# Substitutions in a nanobody designed against a DUF427 protein

The target was a DUF427 domain-containing protein from Tremellomycetes.

Target sequence: MSADQQIAVYLRGKVLAQAMTSDCEHVEGNWYFPDHALVGRERFSQSDTHTHCPWKGEASYYNYQGDEGLIKDIAWYYPQPKKGAEKVEGRVAFHVGKVDGLKLGEPSI

Starting nanobody, numbered sequentially along the chain: QLQLVESGGGLVQAGGSMRLSCAASRNVDLFVMGWHRQAPGKQRELVAKILVDLTSYADSVKGRFTISRDNTKNTVYLQMNSLKVEDTAVYYCAAFNFEEEKHYWGQGTQVTVSS

Predicted starting complex, target first:
């Protein structure tokens, strides 16, 4: 396992979130970033979408104002997760692989 | 295309300080920017990198070198303090484009640390 590495979410080159992996949670294949790790926060807005996870609870969603238009429900978070899911509280995960051009990776240089 | 031009290298005594600059030919706000170095007879090694404001350093330079950027000038800096003879190398500016997954390199600037 790489110990502590940089990880970033990007949309066609624009960084939406970045953190060290030690500051994130990895749950069910999704990286959950601390809220302060969002980049360009003025481009994120609350969505009217909410969904229910049987064990994590109710998810809230962000839309993202990209250069080519608004992307609805690009990311989700659990403001009040159920007991047992506390580690994701308030953390933000992204629909990587579902939103065209949205990728997650370790920055390589 | 992106051109990277390093400057600020030269001769310095051990214990001294030097600042390298890397001027980019266009906006690099969303690029990973970094410095590599290559000492005589050795392989090129990453010294420091920065993405937005998150920095990372090679163990050999932690606490002595600081990478920073001024996005209004499309310029990345490497502040080198407490220089050692072992820091003698050609220093290369590098940039990585997430969208194209492409690396760009400068031509390098020589830093020589004399005892």
């Amino acid at each position: 396992m790489s110990a502590d590495q940089q990880i970033a979410v990007y949309l066609r080159g624009k960084v939406l979130a970045q953190a060290m992996t030690s500051d994130c949670e990895h749950v069910e294949g999704n990286w959950y970033f601390p809220d302060h790790a969002l980049v360009g926060r003025e481009r994120f807005s609350q969505s009217d979408t909410h969904t229910h996870c049987p064990w994590k609870g109710e998810a809230s969603y962000y839309n993202y104002q990209g250069d080519e238009g608004l992307i609805k429900d690009i990311a989700w978070y659990y403001p009040q997760p159920k007991k047992g899911a506390e580690k994701v509280e308030g953390r933000v995960a992204f629909h990587v692989g579902k939103v065209d051009g949205l990728k997650l990776g370790e920055p390589s240089i | 295309q992106l051109q990277l031009v390093e400057s600020g290298g030269g001769l310095v005594q051990a214990g001294g300080s030097m600042r390298l600059s890397c001027a980019a030919s266009r906006n690099v706000d969303l690029f990973v920017m970094g410095w590599h170095r290559q000492a005589p007879g050795k392989q090129r090694e990453l010294v420091a990198k920065i993405l937005v404001d998150l920095t990372s350093y090679a163990d050999s330079v932690k606490g002595r070198f600081t990478i920073s950027r001024d996005n209004t000038k499309n310029t990345v800096y490497l502040q080198m303090n407490s220089l050692k003879v072992e820091d003698t190398a050609v220093y290369y500016c590098a940039a990585f484009n997430f969208e194209e997954e492409k690396h760009y390199w400068g031509q390098g600037t020589q830093v020589t640390v004399s005892s």

All structures and outcomes below came from computational prediction, and none was measured at the bench.

## T55Y

The T55Y substitution in CDR2 ranked lower than the starting design. The binder's Thr55 had only grazed target Gln6, and with tyrosine in its place the complex could not be modelled with confidence. The ring may have been too bulky, but no reliable contacts were available to show this. The starting sequence remained the working design.

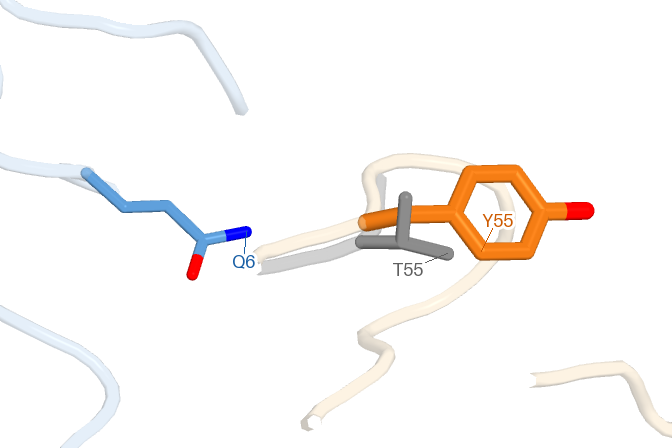
T55Y near target Gln6, with the old side chain in gray, the new one in orange and the target's residues in blue. Here and below, any dashes link polar atoms that lie close in one sampled model; the text goes by what most predictions agree on, which may be fewer bonds.

## F98L

Predicted affinity increased greatly with F98L in CDR3. The binder's Phe98 had rested against target Tyr10 and Pro107, whereas Leu98 lay against Tyr10 and Gly13. Elsewhere, binder Lys49 gained a salt bridge to target Glu106, and binder Phe96 settled onto target Ser108 and Ile109. The smaller, still hydrophobic side chain probably let the loop seat more closely. This mutant became the working design.

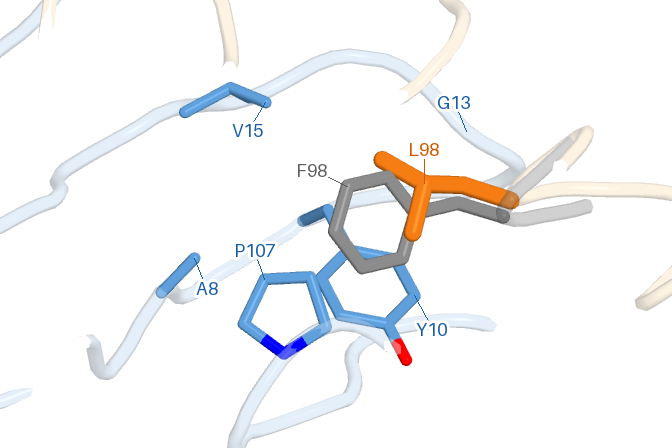
F98L among target Ala8, Tyr10, Gly13, Val15 and Pro107.

## G34T

G34T, in CDR1, was predicted to be strongly deleterious and was discarded. The binder's Gly34 had scarcely touched Ile109, the last residue of the target chain. Thr34 made firmer contact with it, as did binder Trp105, but binder Leu46, Lys49 and Ala94 all lost theirs. Glycine seemed to supply the space in which Ile109 could meet those side chains.

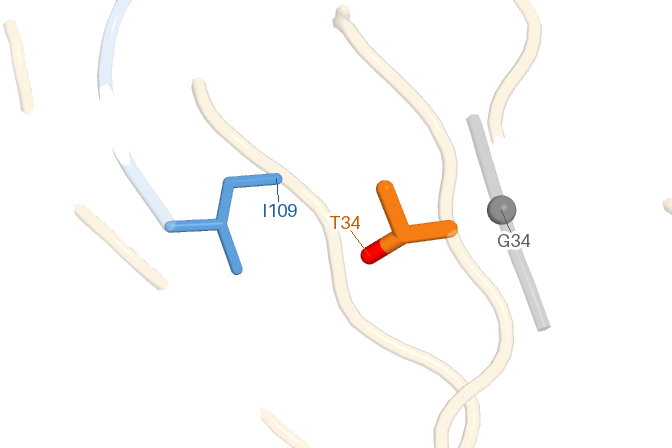
G34T beside target Ile109.

## S56H, A94Y and L98F

The mutant combining S56H in CDR2 with A94Y and L98F in CDR3 ranked far below the working design. In the binder, Ser56 had brushed target Gln6, Ala94 had contacted target Ile109, and Leu98 had met target Tyr10 and Gly13. No dependable arrangement emerged for the mutant. Restoring Phe98 reversed an earlier gain, but the loss could not be apportioned among the three substitutions.

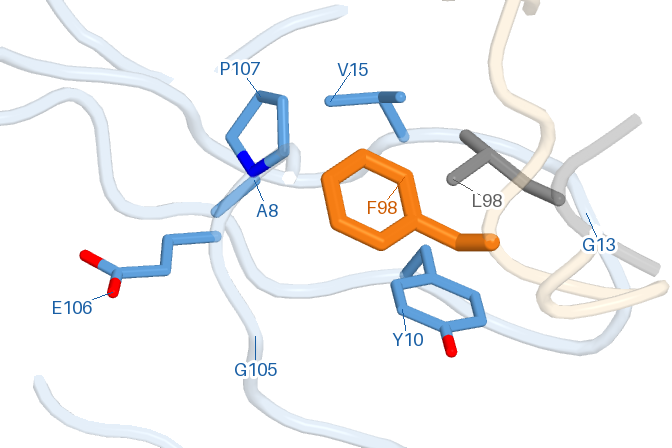
L98F with nearby target residues, including Tyr10, Gly13 and Pro107.

## V52L, L54D and S56K

Together, V52L, L54D and S56K in CDR2 made the nanobody much less likely to bind, by the model. Binder Val52 had lain against target Val15, and binder Ser56 had been peripheral. Binder Leu54 had covered target Gln6, Gln18 and Ala19, with a backbone hydrogen bond to Gln6. Burying a charged aspartate there could have been costly, although the mutant's placement was uncertain and no single cause was isolated.

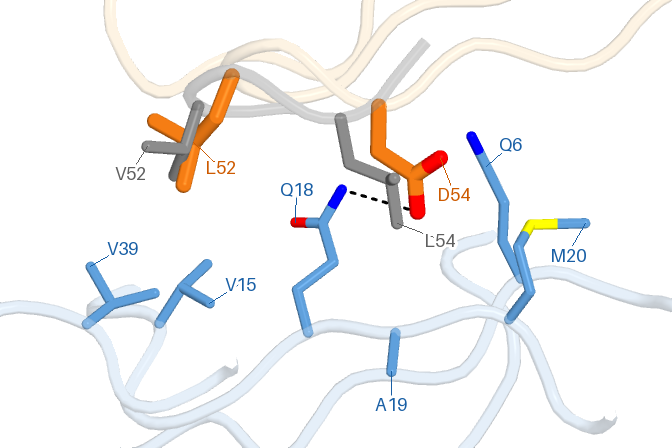
L54D and V52L with target Gln6, Val15, Gln18, Ala19, Met20 and Val39.

## L30D

L30D, in CDR1, was predicted to be beneficial. The binder's Leu30 had made only glancing contact with target Gly13 and Lys14, whereas Asp30 formed a salt bridge with Lys14. Exchanging an underused hydrophobic side chain for a complementary charge plausibly explained the gain. Asp30 joined Leu98 in the working design.

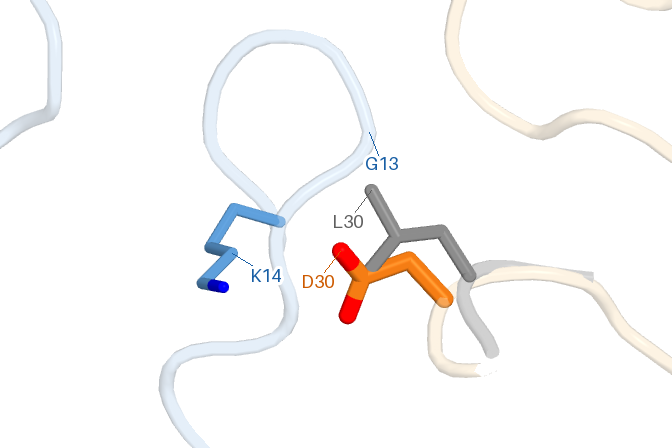
L30D beside target Gly13 and Lys14.

## G34K

With G34K in CDR1, predicted affinity decreased sharply. Where glycine had left room beside target Ile109, the binder's Lys34 formed a hydrogen bond to target Ser108. Despite this and some new CDR2 contacts, binder Val32, His36 and Leu46 all parted from Ile109. The added polar interactions apparently could not repay the loss of hydrophobic enclosure, and Gly34 was retained.

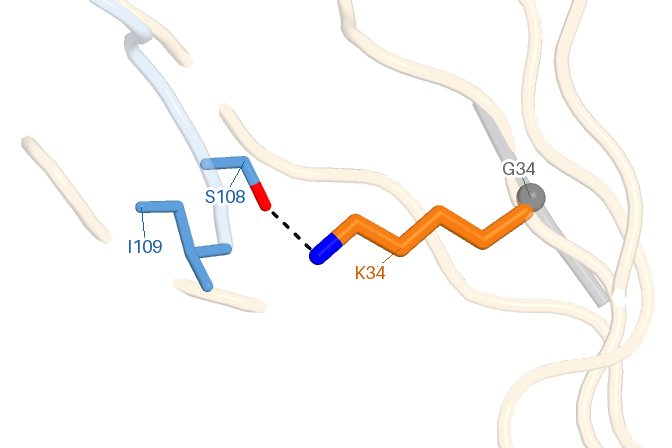
G34K with target Ser108 and Ile109.

## L98K

The CDR3 mutant L98K ranked lower than the working design. Binder Lys98 kept leucine's contact with target Tyr10, presumably through its aliphatic stem, but not that with Gly13. Although binder Asp30 and Val52 gained contacts, the Lys49 salt bridge and Phe96 packing that had accompanied Leu98 disappeared. This suggested that a compact nonpolar residue here supported other parts of the interface.

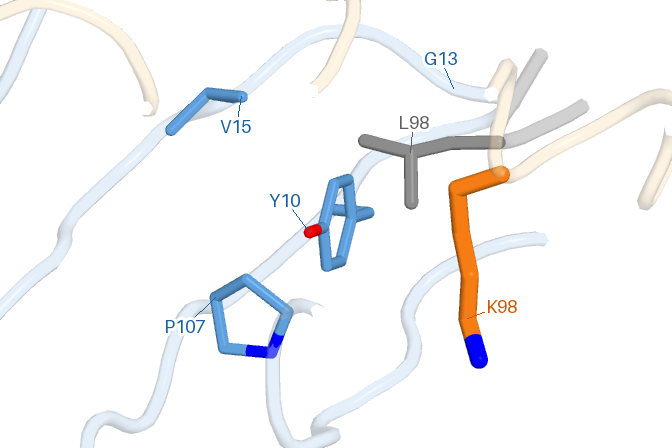
L98K among target Tyr10, Gly13, Val15 and Pro107.

## A94Y

On its own, A94Y at the base of CDR3 was predicted to be highly deleterious. The methyl group of binder Ala94 had sat against target Ile109, but Tyr94 found no lasting partner. Binder Val32 and Phe96 also lost Ile109, and binder Lys49 lost its salt bridge to target Glu106. The ring was probably too large for this recess.

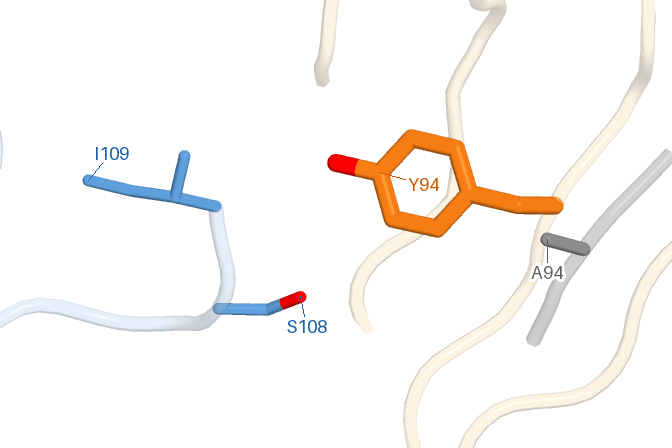
A94Y near target Ser108 and Ile109.

## H103Y

H103Y in CDR3 left predicted affinity essentially unchanged and was not adopted. Histidine and tyrosine both leaned on target Ile109, suggesting that either ring could serve. Binder His36 gained a hydrogen bond to the Ile109 backbone, perhaps offsetting the contacts that binder Phe96 and Leu98 lost with target Ile109 and Gly13, respectively.

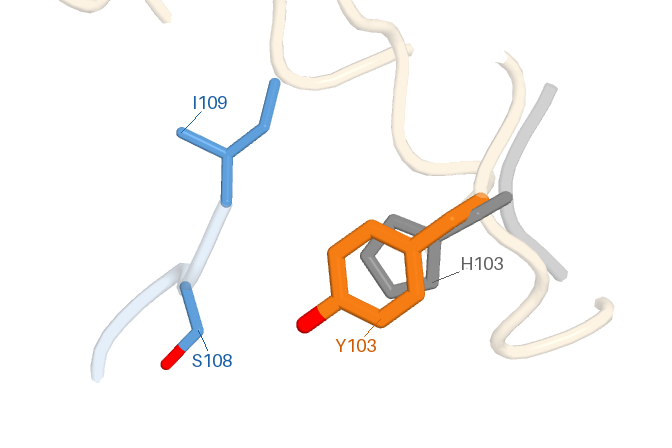
H103Y alongside target Ser108 and Ile109.

## G34R

By the model, the CDR1 mutant G34R was far less likely to bind. Binder Gly34 had lain just within reach of target Ile109, whereas Arg34 made no persistent target contact. Binder Val32 and Lys49 separated from Ile109, and Lys49 also lost its hydrogen bond to the backbone of target Pro107. Like threonine and lysine, arginine appeared to intrude on space the target needed.

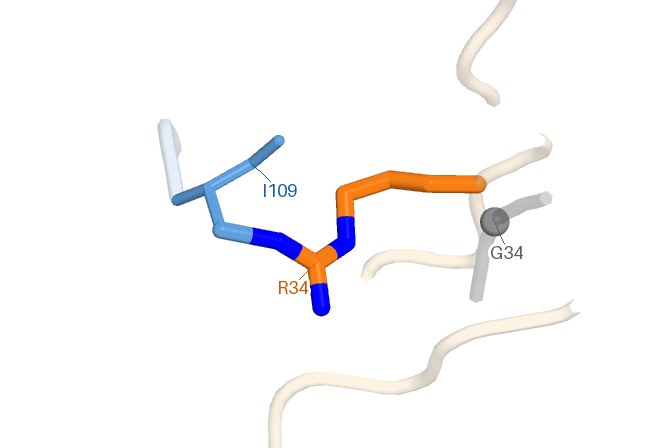
G34R near target Ile109.

## E99Y

The CDR3 substitution E99Y was predicted to be neutral. Binder Glu99 had lain against target Arg12 without forming a salt bridge, and Tyr99 made the same kind of contact. The negative charge therefore seemed dispensable, despite its basic neighbor. The working design was left as it stood.

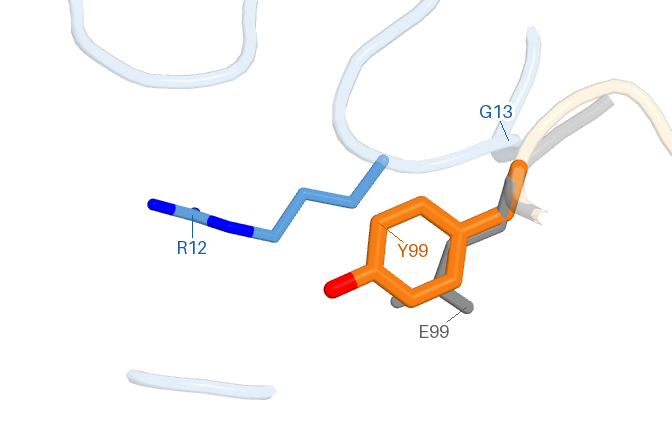
E99Y beside target Arg12 and Gly13.

## F96L

F96L in CDR3 ranked about level with the working design and was not kept. Binder Phe96 had packed against target Ser108 and Ile109, which Leu96 only skimmed. Other contacts were lost, including the salt bridge to target Glu106, but binder His36 and His103 gained hydrogen bonds to the target's terminal backbone. These changes may have roughly cancelled.

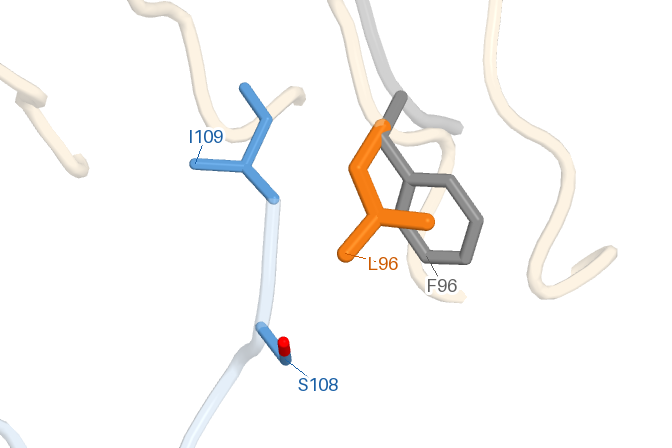
F96L with target Ser108 and Ile109.

## L54S

Predicted affinity fell steeply with L54S in CDR2. The binder's Leu54 had spanned target Gln6, Gln18, Ala19 and Met20. Ser54 hydrogen-bonded to both glutamines but packed only against Gln18, and binder Leu51 and Asp53 lost their own hydrogen bonds to that residue. Broad coverage of these target strands seemed to matter more than the bonds a small polar side chain could add.

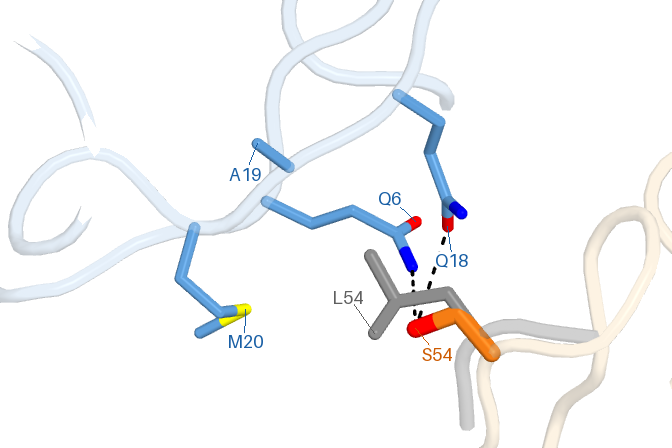
L54S among target Gln6, Gln18, Ala19 and Met20.

## A94N

The A94N mutant, in CDR3, ranked far lower. Unlike alanine, binder Asn94 hardly engaged target Ile109. Binder Phe96 also lost Ile109, and the salt bridge between binder Lys49 and target Glu106 broke. Taken with the tyrosine result, this implied a preference for a very small nonpolar side chain.

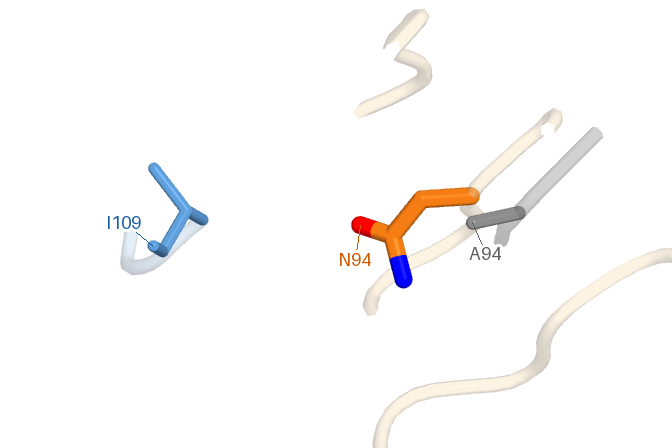
A94N beside target Ile109.

## E101Y

E101Y in CDR3 made binding less likely, according to the model. Binder Glu101 had formed a salt bridge with target Lys103, while Tyr101 made only faint contact with target Tyr10 and Lys103. In contrast to binder Glu99, this glutamate had been paired through its charge, which probably explained why the same replacement was costly here. Glu101 was retained.

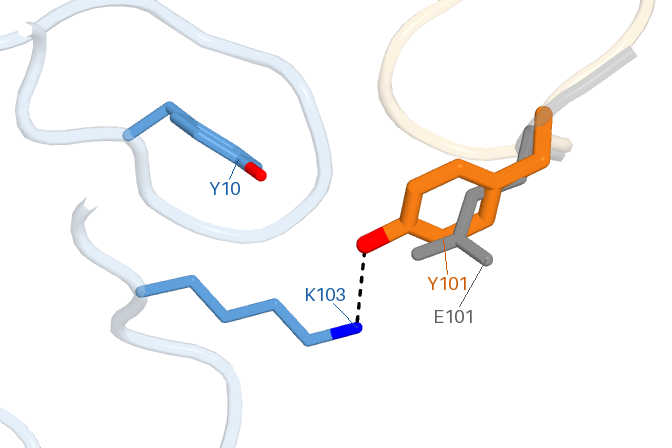
E101Y near target Tyr10 and Lys103.

## T55A, S56T and E99Y

Combining T55A and S56T in CDR2 with E99Y in CDR3 increased predicted affinity. Neither threonine nor alanine at binder position 55 engaged the target consistently. Binder Thr56 reached target Met20, whereas Ser56 had lacked a regular partner, and binder Tyr99 preserved the contact with target Arg12.

Because E99Y alone had been neutral, the CDR2 pair was the likelier source of the gain, possibly through threonine's extra methyl group. Neither was tested alone, however. All three substitutions entered the working design.

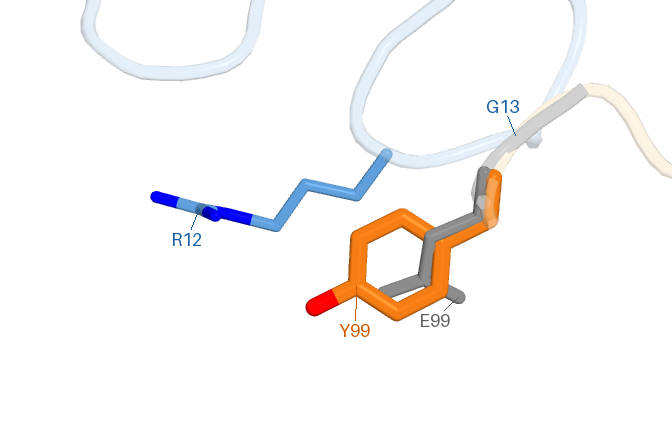
E99Y, one of the three substitutions, with target Arg12 and Gly13.

## D30W, F96Y and Y99L

The mutant carrying D30W in CDR1 with F96Y and Y99L in CDR3 was predicted to be neutral and was not adopted. Binder Trp30 gave up aspartate's salt bridge to target Lys14 but spread across Lys14, Val15 and Val39, while binder Val52 lost contact with Val39. Binder Tyr96 still met target Ser108 and Ile109, and binder Leu99 still met target Arg12. Wider packing may have compensated for the lost charge pair, although the individual effects were unresolved.

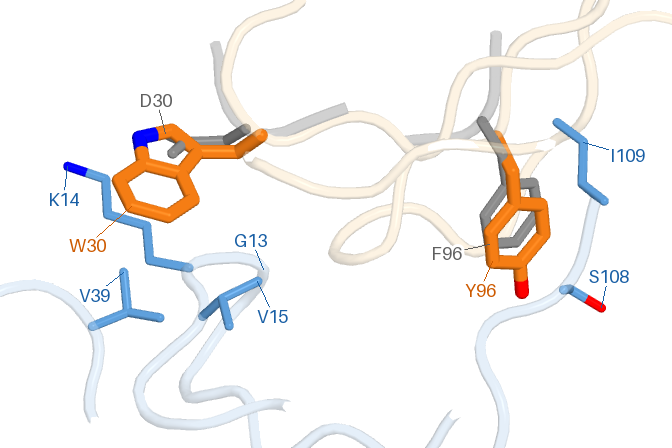
D30W and F96Y with target Gly13, Lys14, Val15, Val39, Ser108 and Ile109.

## The final design: L30D, T55A, S56T, F98L and E99Y

The best design overall carried these five substitutions. It ranked far higher than the starting nanobody, and its interface was predicted with confidence.

Final sequence: QLQLVESGGGLVQAGGSMRLSCAASRNVDDFVMGWHRQAPGKQRELVAKILVDLATYADSVKGRFTISRDNTKNTVYLQMNSLKVEDTAVYYCAAFNLYEEKHYWGQGTQVTVSS

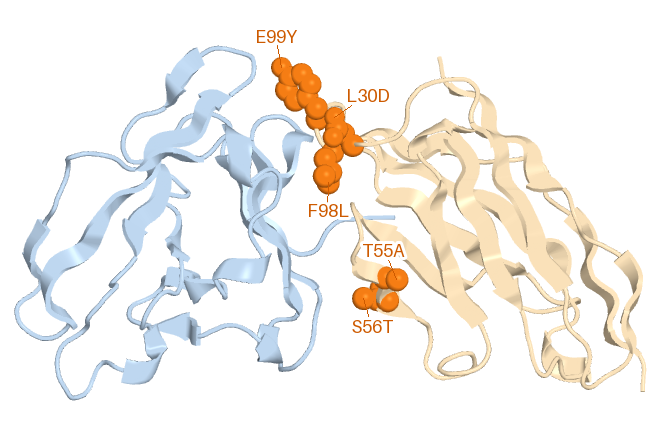
The final complex, with the target in pale blue, the binder in pale orange and the side chains that differ from the start as orange spheres.

## What the predictions favored

The predictions favored a binder that cradled the target's terminal Ile109 with Val32, His36, Leu46, Lys49, Ala94, Phe96 and His103. Glycine at binder position 34 and alanine at 94 appeared to keep this pocket open, since every larger replacement ranked far lower. Binder Lys49 also secured the adjoining segment through a salt bridge to target Glu106 and a hydrogen bond to the Pro107 backbone.

Against the target's strands, leucine was preferred at binder position 54, over target Gln6, Gln18 and Ala19, and at binder position 98, beside target Tyr10. Acidic side chains were favored where they formed salt bridges, namely binder Asp30 with target Lys14 and binder Glu101 with target Lys103, although tryptophan at position 30 was tolerated in one combination. Binder Ala55 and Thr56 were supported only as part of a group, while positions 96, 99 and 103 accepted the alternatives tried.

The binder changes to avoid, by the model, were added bulk at 34 or 94, a small polar residue at 54, phenylalanine or lysine at 98, and tyrosine at 55 or 101.